# Mutating a nanobody against a PaaI family thioesterase

The target is a PaaI family thioesterase from Actinomycetaceae: MAEEDNGPDRAEHAEAMQTSALPPEEEPRSVANALAQKLGIAAVWVSPEKAVFTMPVRGNTQVVGFLHGGATAALCENAASAAANAHAWKQGKVAVGTDISVSHLRPTSKGSVTATAEASLLGRRRTVHKVAVHDERGRLIATALVSNMIVEATY

The starting nanobody, numbered sequentially along its chain: QVQLVESGGGPVEAGGSLRLSCAASGRGFSNYDIAWFRQAPGKEREFLSVLSWQYGFTSIADSVKGRFTMSRDPAKITVYLQMNGLKPEDTAVYYCAAREIRLISPGKVRVTYVDWGQGTQVTVSS

Co-folded model of the target and the binder:
């Protein structure tokens, strides 16, 4: 019934090393949830301690052509939620967002923005991440504080 | 609806290894987690592991941690369960299942296994 032998040689080459506590840097990947897809949000890096996500300004603007603050908030939530879930999955649990506070510091009208979420707390029952959002010129355009609760799933 | 097909089961001697495959298809498969369960004769179904398709995170049940691991092949839309150091008590039908997570209310999440494969038999001889 077994179709292929998955002996040590193949497993070793496919999995290379047992050392990665953080995913390797890769090309930005589309994020599966529907809101992230509508906004063009992409993941660059995800770990419990840090997540890096990008989003285009085009298609996410308010009426006068600047990046919509709500889109920036969605970007921050996505980055922090991914990091929180990376933490929760190590415990066999899931993370659910509880709070987000965003301060919008500078407008931007073109290119892409990058959110960097960094952990302030990786606890058993909750996480807190600080998020900084920069434009392509490296200017800080927003900051956020995002909290998640770590919960058992019910059936 | 996600369609799941397991393969790779069969007889194996104690101490041996097997790799089970779960091929997924259907619309929206990337929105689900893929889990492995097993059911030995006369016992209830036991959770073994789950993989987040979106991010590749895995979680492994304590009972098999260190012996079983999960991985995926995005090109083949397939998840794997690598089982090493097999024991007679690992004899069971192994199932993969699609897991959906829904927020029910603030702070409360429900997990539902919405689709199941037919199962593949693993038999570990002494």
């Amino acid at each position: 019934m077994a179709e292929e032998d998955n002996g040590p040689d193949r497993a070793e080459h496919a999995e290379a090393m047992q050392t990665s506590a953080l995913p390797p840097e890769e090309e930005p990947r589309s994020v599966a949830n529907a809101l992230a897809q509508k906004l063009g949000i992409a993941a660059v890096w995800v770990s419990p301690e840090k997540a890096v996500f990008t989003m285009p300004v085009r298609g996410n603007t308010q009426v006068v052509g600047f990046l919509h603050g709500g889109a920036t908030a969605a970007l921050c939530e996505n980055a922090a939620s991914a990091a929180a879930n990376a933490h929760a999955w190590k415990q066999g649990k899931v993370a659910v967002g509880t709070d987000i506070s965003v301060s919008h510091l500078r407008p931007t009208s073109k290119g892409s923005v990058t959110a960097t979420a960094e952990a302030s707390l990786l606890g058993r029952r909750r996480t807190v991440h600080k998020v900084a959002v920069h434009d392509e010129r490296g200017r800080l355009i927003a900051t956020a504080l995002v909290s998640n609760m770590i919960v058992e799933a019910t059936y | 609806q996600v369609q799941l097909v397991e393969s790779g089961g069969g007889p194996v001697e104690a101490g041996g290894s097997l790799r089970l495959s779960c091929a997924a298809s259907g619309r929206g498969f990337s929105n689900y987690d893929i889990a492995w369960f097993r059911q030995a004769p006369g016992k209830e179904r036991e959770f073994l592991s789950v993989l987040s398709w979106q991010y590749g995170f895995t979680s492994i049940a304590d009972s098999v941690k260190g012996r079983f691991t999960m991985s995926r092949d995005p090109a083949k839309i397939t998840v794997y369960l690598q089982m090493n150091g097999l024991k007679p008590e690992d004899t069971a039908v192994y199932y993969c299942a699609a897991r959906e997570i829904r927020l029910i209310s603030p702070g409360k999440v429900r997990v539902t296994y919405v689709d199941w494969g037919q199962g593949t038999q693993v038999t570990v001889s002494s």

All structures and binding outcomes here are computed predictions, and none has been checked by experiment.

Trial 1. The nanobody receives Ser59→Asn in CDR2, with Val109→Tyr and Val111→Gln in CDR3. The starting design cannot be placed reliably on the target, so the old residues have no known partners. The variant scores below it. Its placement is also uncertain, leaving no contacts to explain the drop.

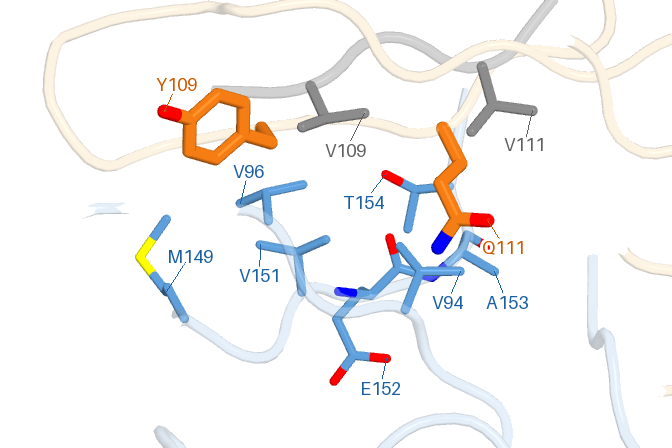
Val109→Tyr and Val111→Gln near target Val94, Val151 and Thr154, with old side chains gray, new ones orange and target residues blue. The close-ups each come from a single predicted structure, whose polar contacts are dashed; some don't hold up in repeat predictions, and the text doesn't count them.

Trial 2. Ser52→Gly removes a CDR2 side chain with no assigned contacts. Predicted binding is reduced. Glycine can loosen a loop, but without a dependable model of the complex that is only a guess.

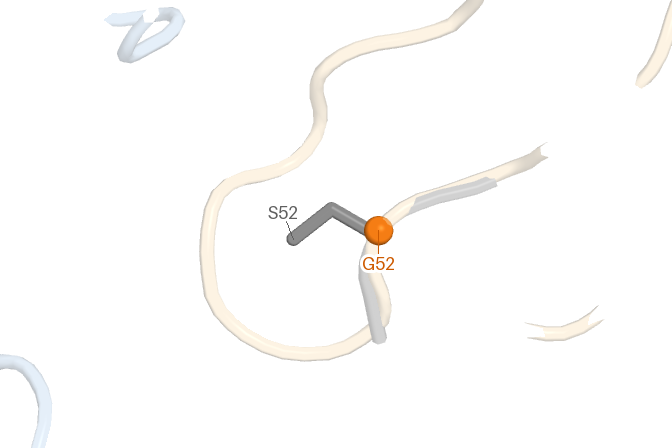
Ser52→Gly, with the old binder overlaid on the new pose and no target residue close enough to draw.

Trial 3. Leu51→Ser makes a hydrophobic CDR2 residue, again without known partners, small and polar. This variant underperforms in silico. Its binding mode remains unresolved, and so does the cause.

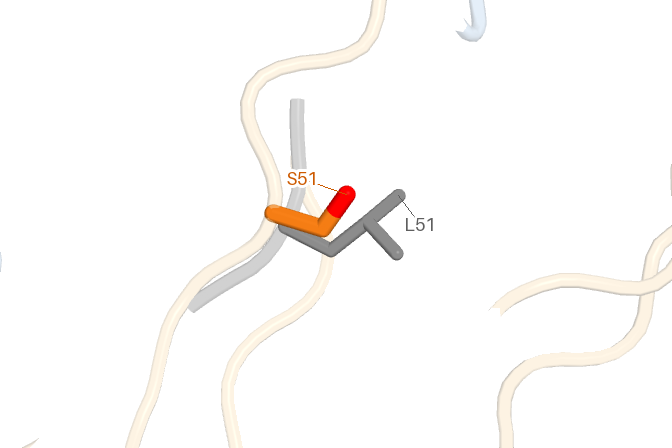
Leu51→Ser, with the old binder superimposed on the new pose and no target residue within drawing range.

Trial 4. Phe57→Ser in CDR2 accompanies Ile101→Leu and Arg110→Glu in CDR3, all at positions with no established contacts. The result is expected to be a weaker binder. No credible interface appears, and the effects of the three mutations cannot be separated. The starting sequence remains the working design.

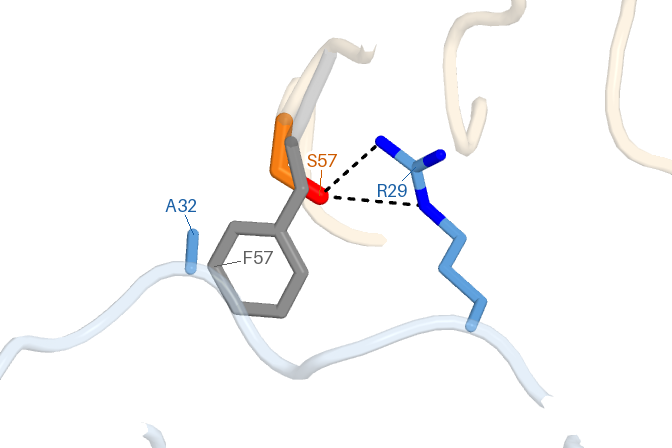
Phe57→Ser near target Arg29 and Ala32, with the old binder overlaid on the new pose.

Trial 5. Ser52→Asn in CDR2 is combined with Val111→Ala and Tyr113→Ile in CDR3, none of which has a defined partner beforehand. The variant scores far above the start and becomes the working design. It has a well-defined interface: Asn52 lies against target Trp89, Ala111 and Ile113 meet target Tyr155, and Ala111 forms a backbone-to-backbone hydrogen bond with target Thr154. Smaller CDR3 side chains may let the target's C-terminal tail approach, though no single mutation can take the credit.

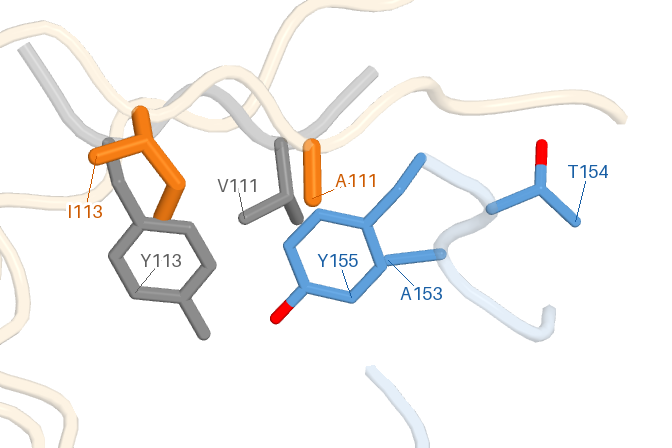
Val111→Ala and Tyr113→Ile beside target Ala153, Thr154 and Tyr155.

Trial 6. Phe57→Gln replaces a CDR2 ring that rests on target Val46, Asn85, Ala86 and Trp89. The mutation is predicted to be severely damaging. The nanobody no longer docks convincingly, probably because a flexible, polar amide cannot cover this mostly nonpolar helix-and-strand surface as the ring does.

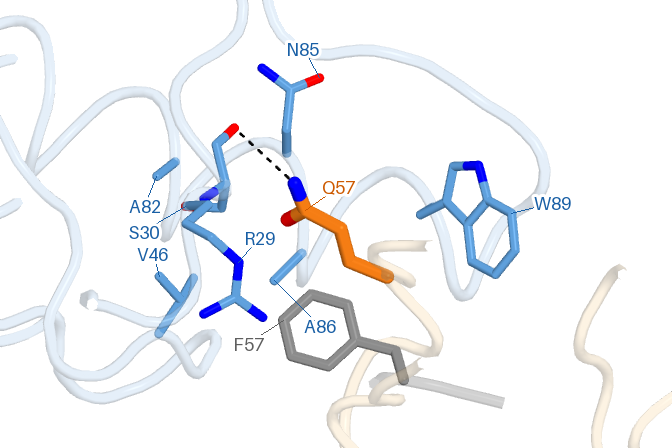
Phe57→Gln among target Val46, Asn85, Ala86 and Trp89.

Trial 7. Asn31→Leu alters a CDR1 residue that only grazes target Ala32. Predicted binding is improved, and Leu31 joins the working design. The nanobody shifts, with leucine settling against Ala32 while binder Gln54 gives up its packing there. A hydrocarbon side chain plausibly suits alanine's methyl group better than an amide does.

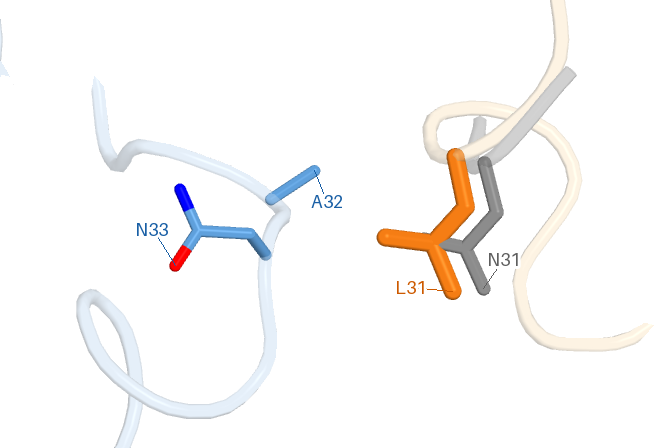
Asn31→Leu next to target Ala32 and Asn33.

Trial 8. Leu31→Phe puts an aromatic ring in place of that leucine on target Ala32. The swap is predicted to be tolerated, with essentially no change, and the working design keeps leucine. Phe31 holds the same contact, and binder Gln54 returns to Ala32. The site seems to accept either hydrophobic shape without rewarding extra size.

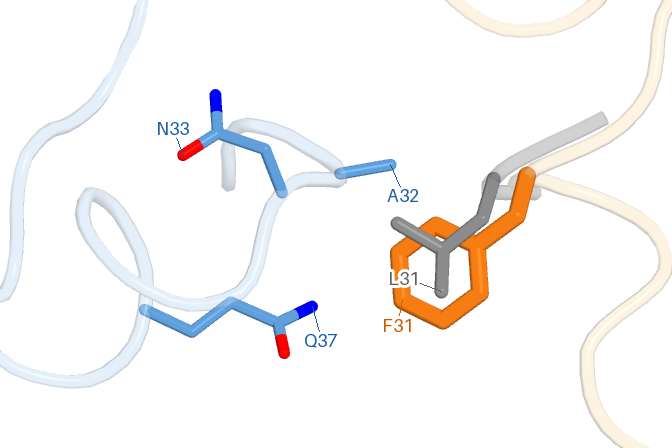
Leu31→Phe with target Ala32, Asn33 and Gln37.

Trial 9. Val109→Ile adds one carbon to a CDR3 residue that sits against target Val94 and Val151 and shares a backbone hydrogen bond with Thr154. The variant underperforms the working design in silico. Isoleucine keeps those contacts, reaches target Val96 and Ala153, and adds a hydrogen bond to Thr154, but the binder moves. These gains do not explain the decline, although the displacement may worsen the fit elsewhere.

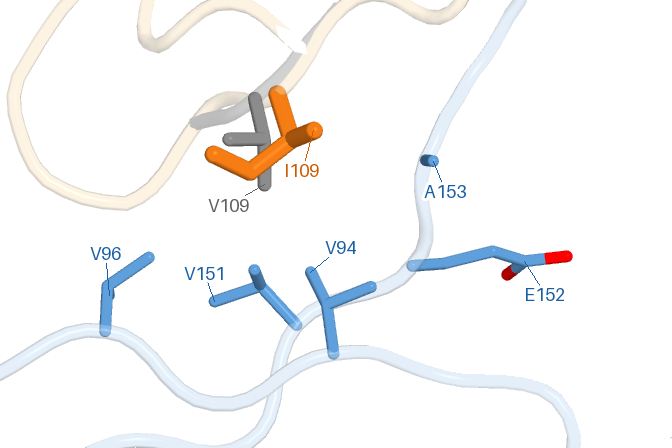
Val109→Ile among target Val94, Val96, Val151 and Ala153.

Trial 10. Ala111→Trp greatly enlarges the CDR3 residue that bonds to the backbone of target Thr154 and touches Tyr155. This is expected to be a much weaker binder. Tryptophan spreads across target Val94, Ala153, Thr154 and Tyr155, retaining the backbone bond and adding one to Ala153. Binder Gln54 and Ile101 also gain packing, but Val109 loses its backbone bond to Thr154. The bulky ring probably disturbs the pairing between CDR3 and the tail, at a cost that extra contact does not repay.

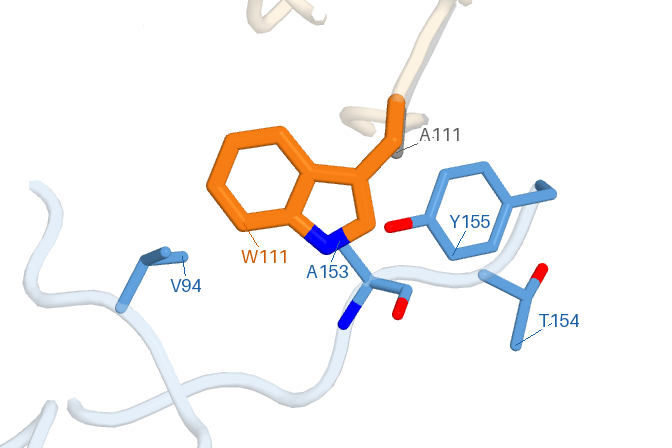
Ala111→Trp against target Val94, Ala153, Thr154 and Tyr155.

Trial 11. Val109→Asn makes the CDR3 side chain on target Val94 and Val151 polar, at similar size. Predicted binding is sharply reduced. No reliable arrangement of the complex survives, likely because these valines offer an amide no side-chain hydrogen bonds. Taken with the isoleucine result, this suggests that both size and hydrophobicity matter here.

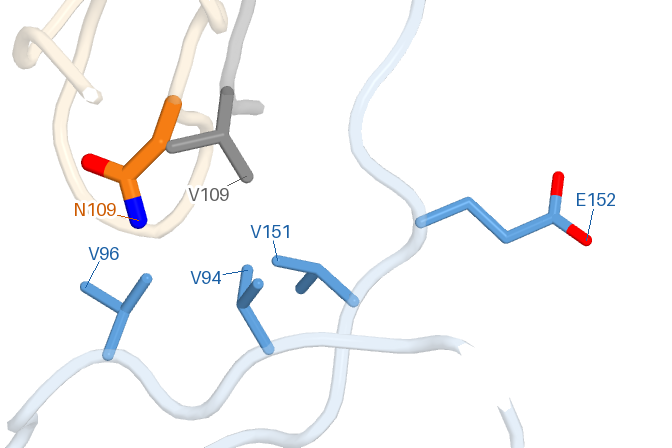
Val109→Asn near target Val94, Val96 and Val151, with the variant overlaid on the earlier design's pose.

Trial 12. Asp33→Ile in CDR1 comes with Tyr55→Ile and Phe57→Met in CDR2. Asp33 touches target Trp89, Tyr55 lies on target Val46, Phe53 and Ala82, and Phe57 covers the neighbouring patch. The combination scores far below the working design. Its position on the target becomes uncertain. All the replacements are hydrophobic, so the loss of two flat rings is a plausible cause, though Asp33 may matter too.

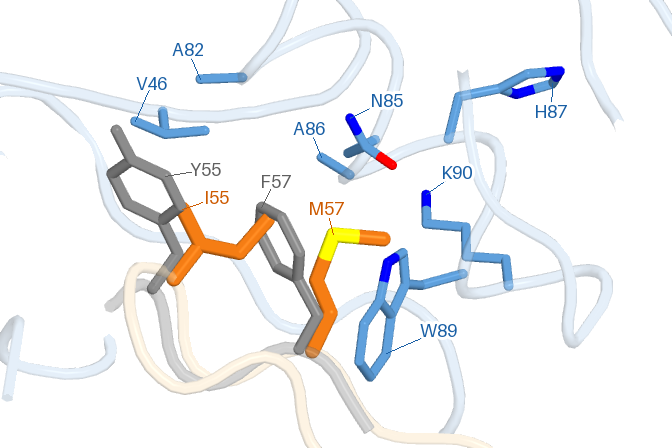
Phe57→Met and Tyr55→Ile near target Val46, Ala82, Asn85 and Trp89, with the variant overlaid on the earlier design's pose.

Trial 13. Tyr55→Leu in CDR2 is paired with Arg99→Met and Gly107→Ile in CDR3. Tyr55 occupies the patch around target Phe53, Arg99 leans on target Tyr155, and Gly107 brushes target Met149 and Val151. The set is predicted to be highly damaging. Again the model finds no trustworthy docking. Losing the tyrosine ring, losing the arginine or crowding the glycine's site could each be responsible.

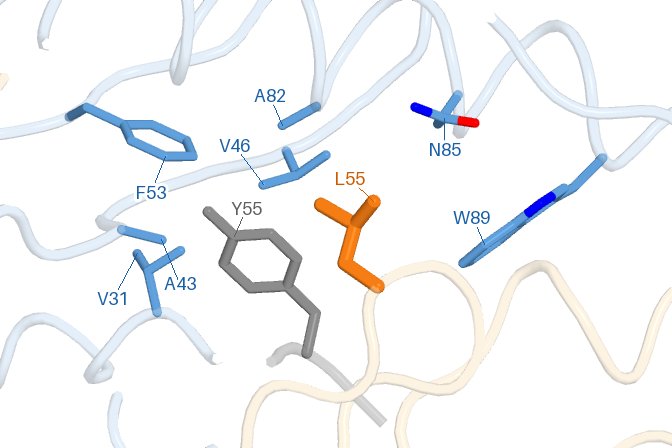
Tyr55→Leu near target Val46, Phe53 and Ala82.

Trial 14. Ile101→Leu moves the branch point of a CDR3 side chain in faint contact with target Val94 and Ala153. The variant outperforms the working design in silico and replaces it. Leucine touches the same residues just as lightly, so the contacts do not account for the gain. This mutation was also part of trial 4, a reminder that a combination says little about each member.

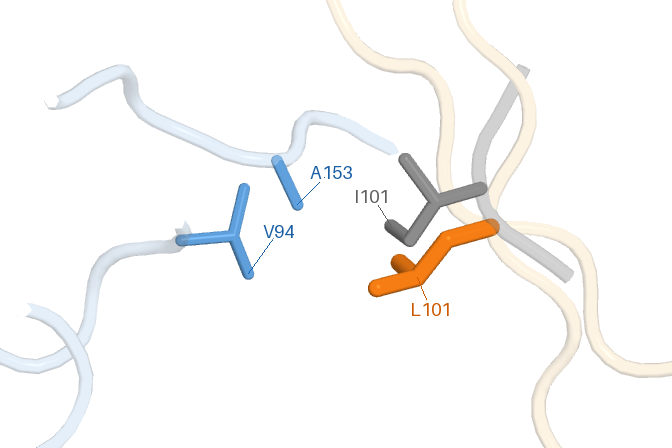
Ile101→Leu near target Val94 and Ala153.

Trial 15. Asn52→Thr and Thr58→Trp in CDR2 are made with Leu103→Val in CDR3. Asn52 contacts target Trp89, Thr58 skims target Gln18 and Trp89, and Leu103 rests on target Val96. Predicted binding is greatly reduced. Thr52 and Val103 keep their partners and Trp58 meets target Thr19, but the nanobody shifts. Binder Phe37 leaves target Tyr155, and binder Gln54 loses its hydrogen bonds to the backbone of target Ser30 and Ala32. These distant losses probably contribute, though which mutation causes them is unknown.

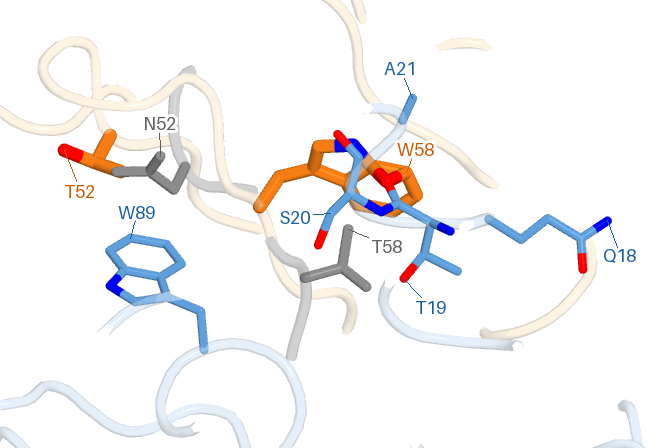
Thr58→Trp and Asn52→Thr with target Gln18, Thr19, Ser20 and Trp89.

Trial 16. Phe57→Leu trims the CDR2 residue that now spans target Ser20, Val46, Asn85, Ala86 and Trp89. The variant is expected to be a weaker binder. Leucine retains Asn85, Ala86 and Trp89 but misses Ser20 and Val46. Unlike glutamine, it preserves a defined interface, suggesting that hydrophobicity does part of the job and the ring's reach does the rest.

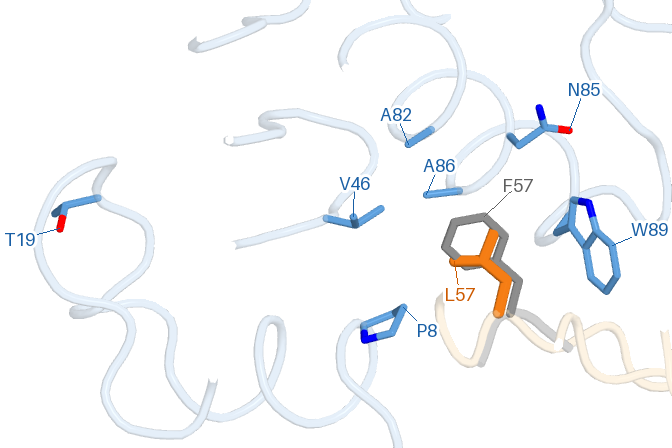
Phe57→Leu among target Val46, Asn85, Ala86 and Trp89.

The best design overall comes from trial 14 and carries Asn31→Leu, Ser52→Asn, Ile101→Leu, Val111→Ala and Tyr113→Ile. It scores far above the start and has a confidently modelled interface.

Its sequence is: QVQLVESGGGPVEAGGSLRLSCAASGRGFSLYDIAWFRQAPGKEREFLSVLNWQYGFTSIADSVKGRFTMSRDPAKITVYLQMNGLKPEDTAVYYCAARELRLISPGKVRATIVDWGQGTQVTVSS

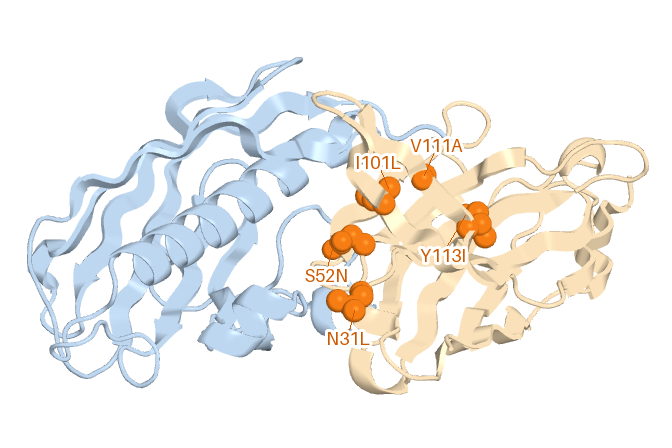
The whole final complex, with the target pale blue, the binder pale orange and side chains that differ from the start as orange spheres.

The predictions favor a binder that holds two regions of this target. The first is the surface around target Val46, Phe53, Ala82 and Trp89. It prefers phenylalanine at binder position 57 and probably tyrosine at 55, although that residue was only changed in combinations. Binder Asp33, Val50 and Asn52 surround Trp89, and Ser59 bonds to its backbone. Nearby, target Ala32 suits leucine or phenylalanine at binder position 31, while binder Gln54 bonds to the backbone of target Ser30 and Ala32.

The second region comprises target Val94, Val96, Val151 and the C-terminal tail. Here the models favor compact nonpolar residues, valine at binder position 109 and alanine at 111, both pairing with the backbone of target Thr154. Binder Phe37, Arg99 and Ile113 gather around target Tyr155, Leu103 covers target Val96, and leucine is preferred to isoleucine at 101.

The predictions argue against polar side chains at binder positions 57 and 109, giving up the CDR2 rings, and adding bulk at 109 or 111, even when it brings more contacts.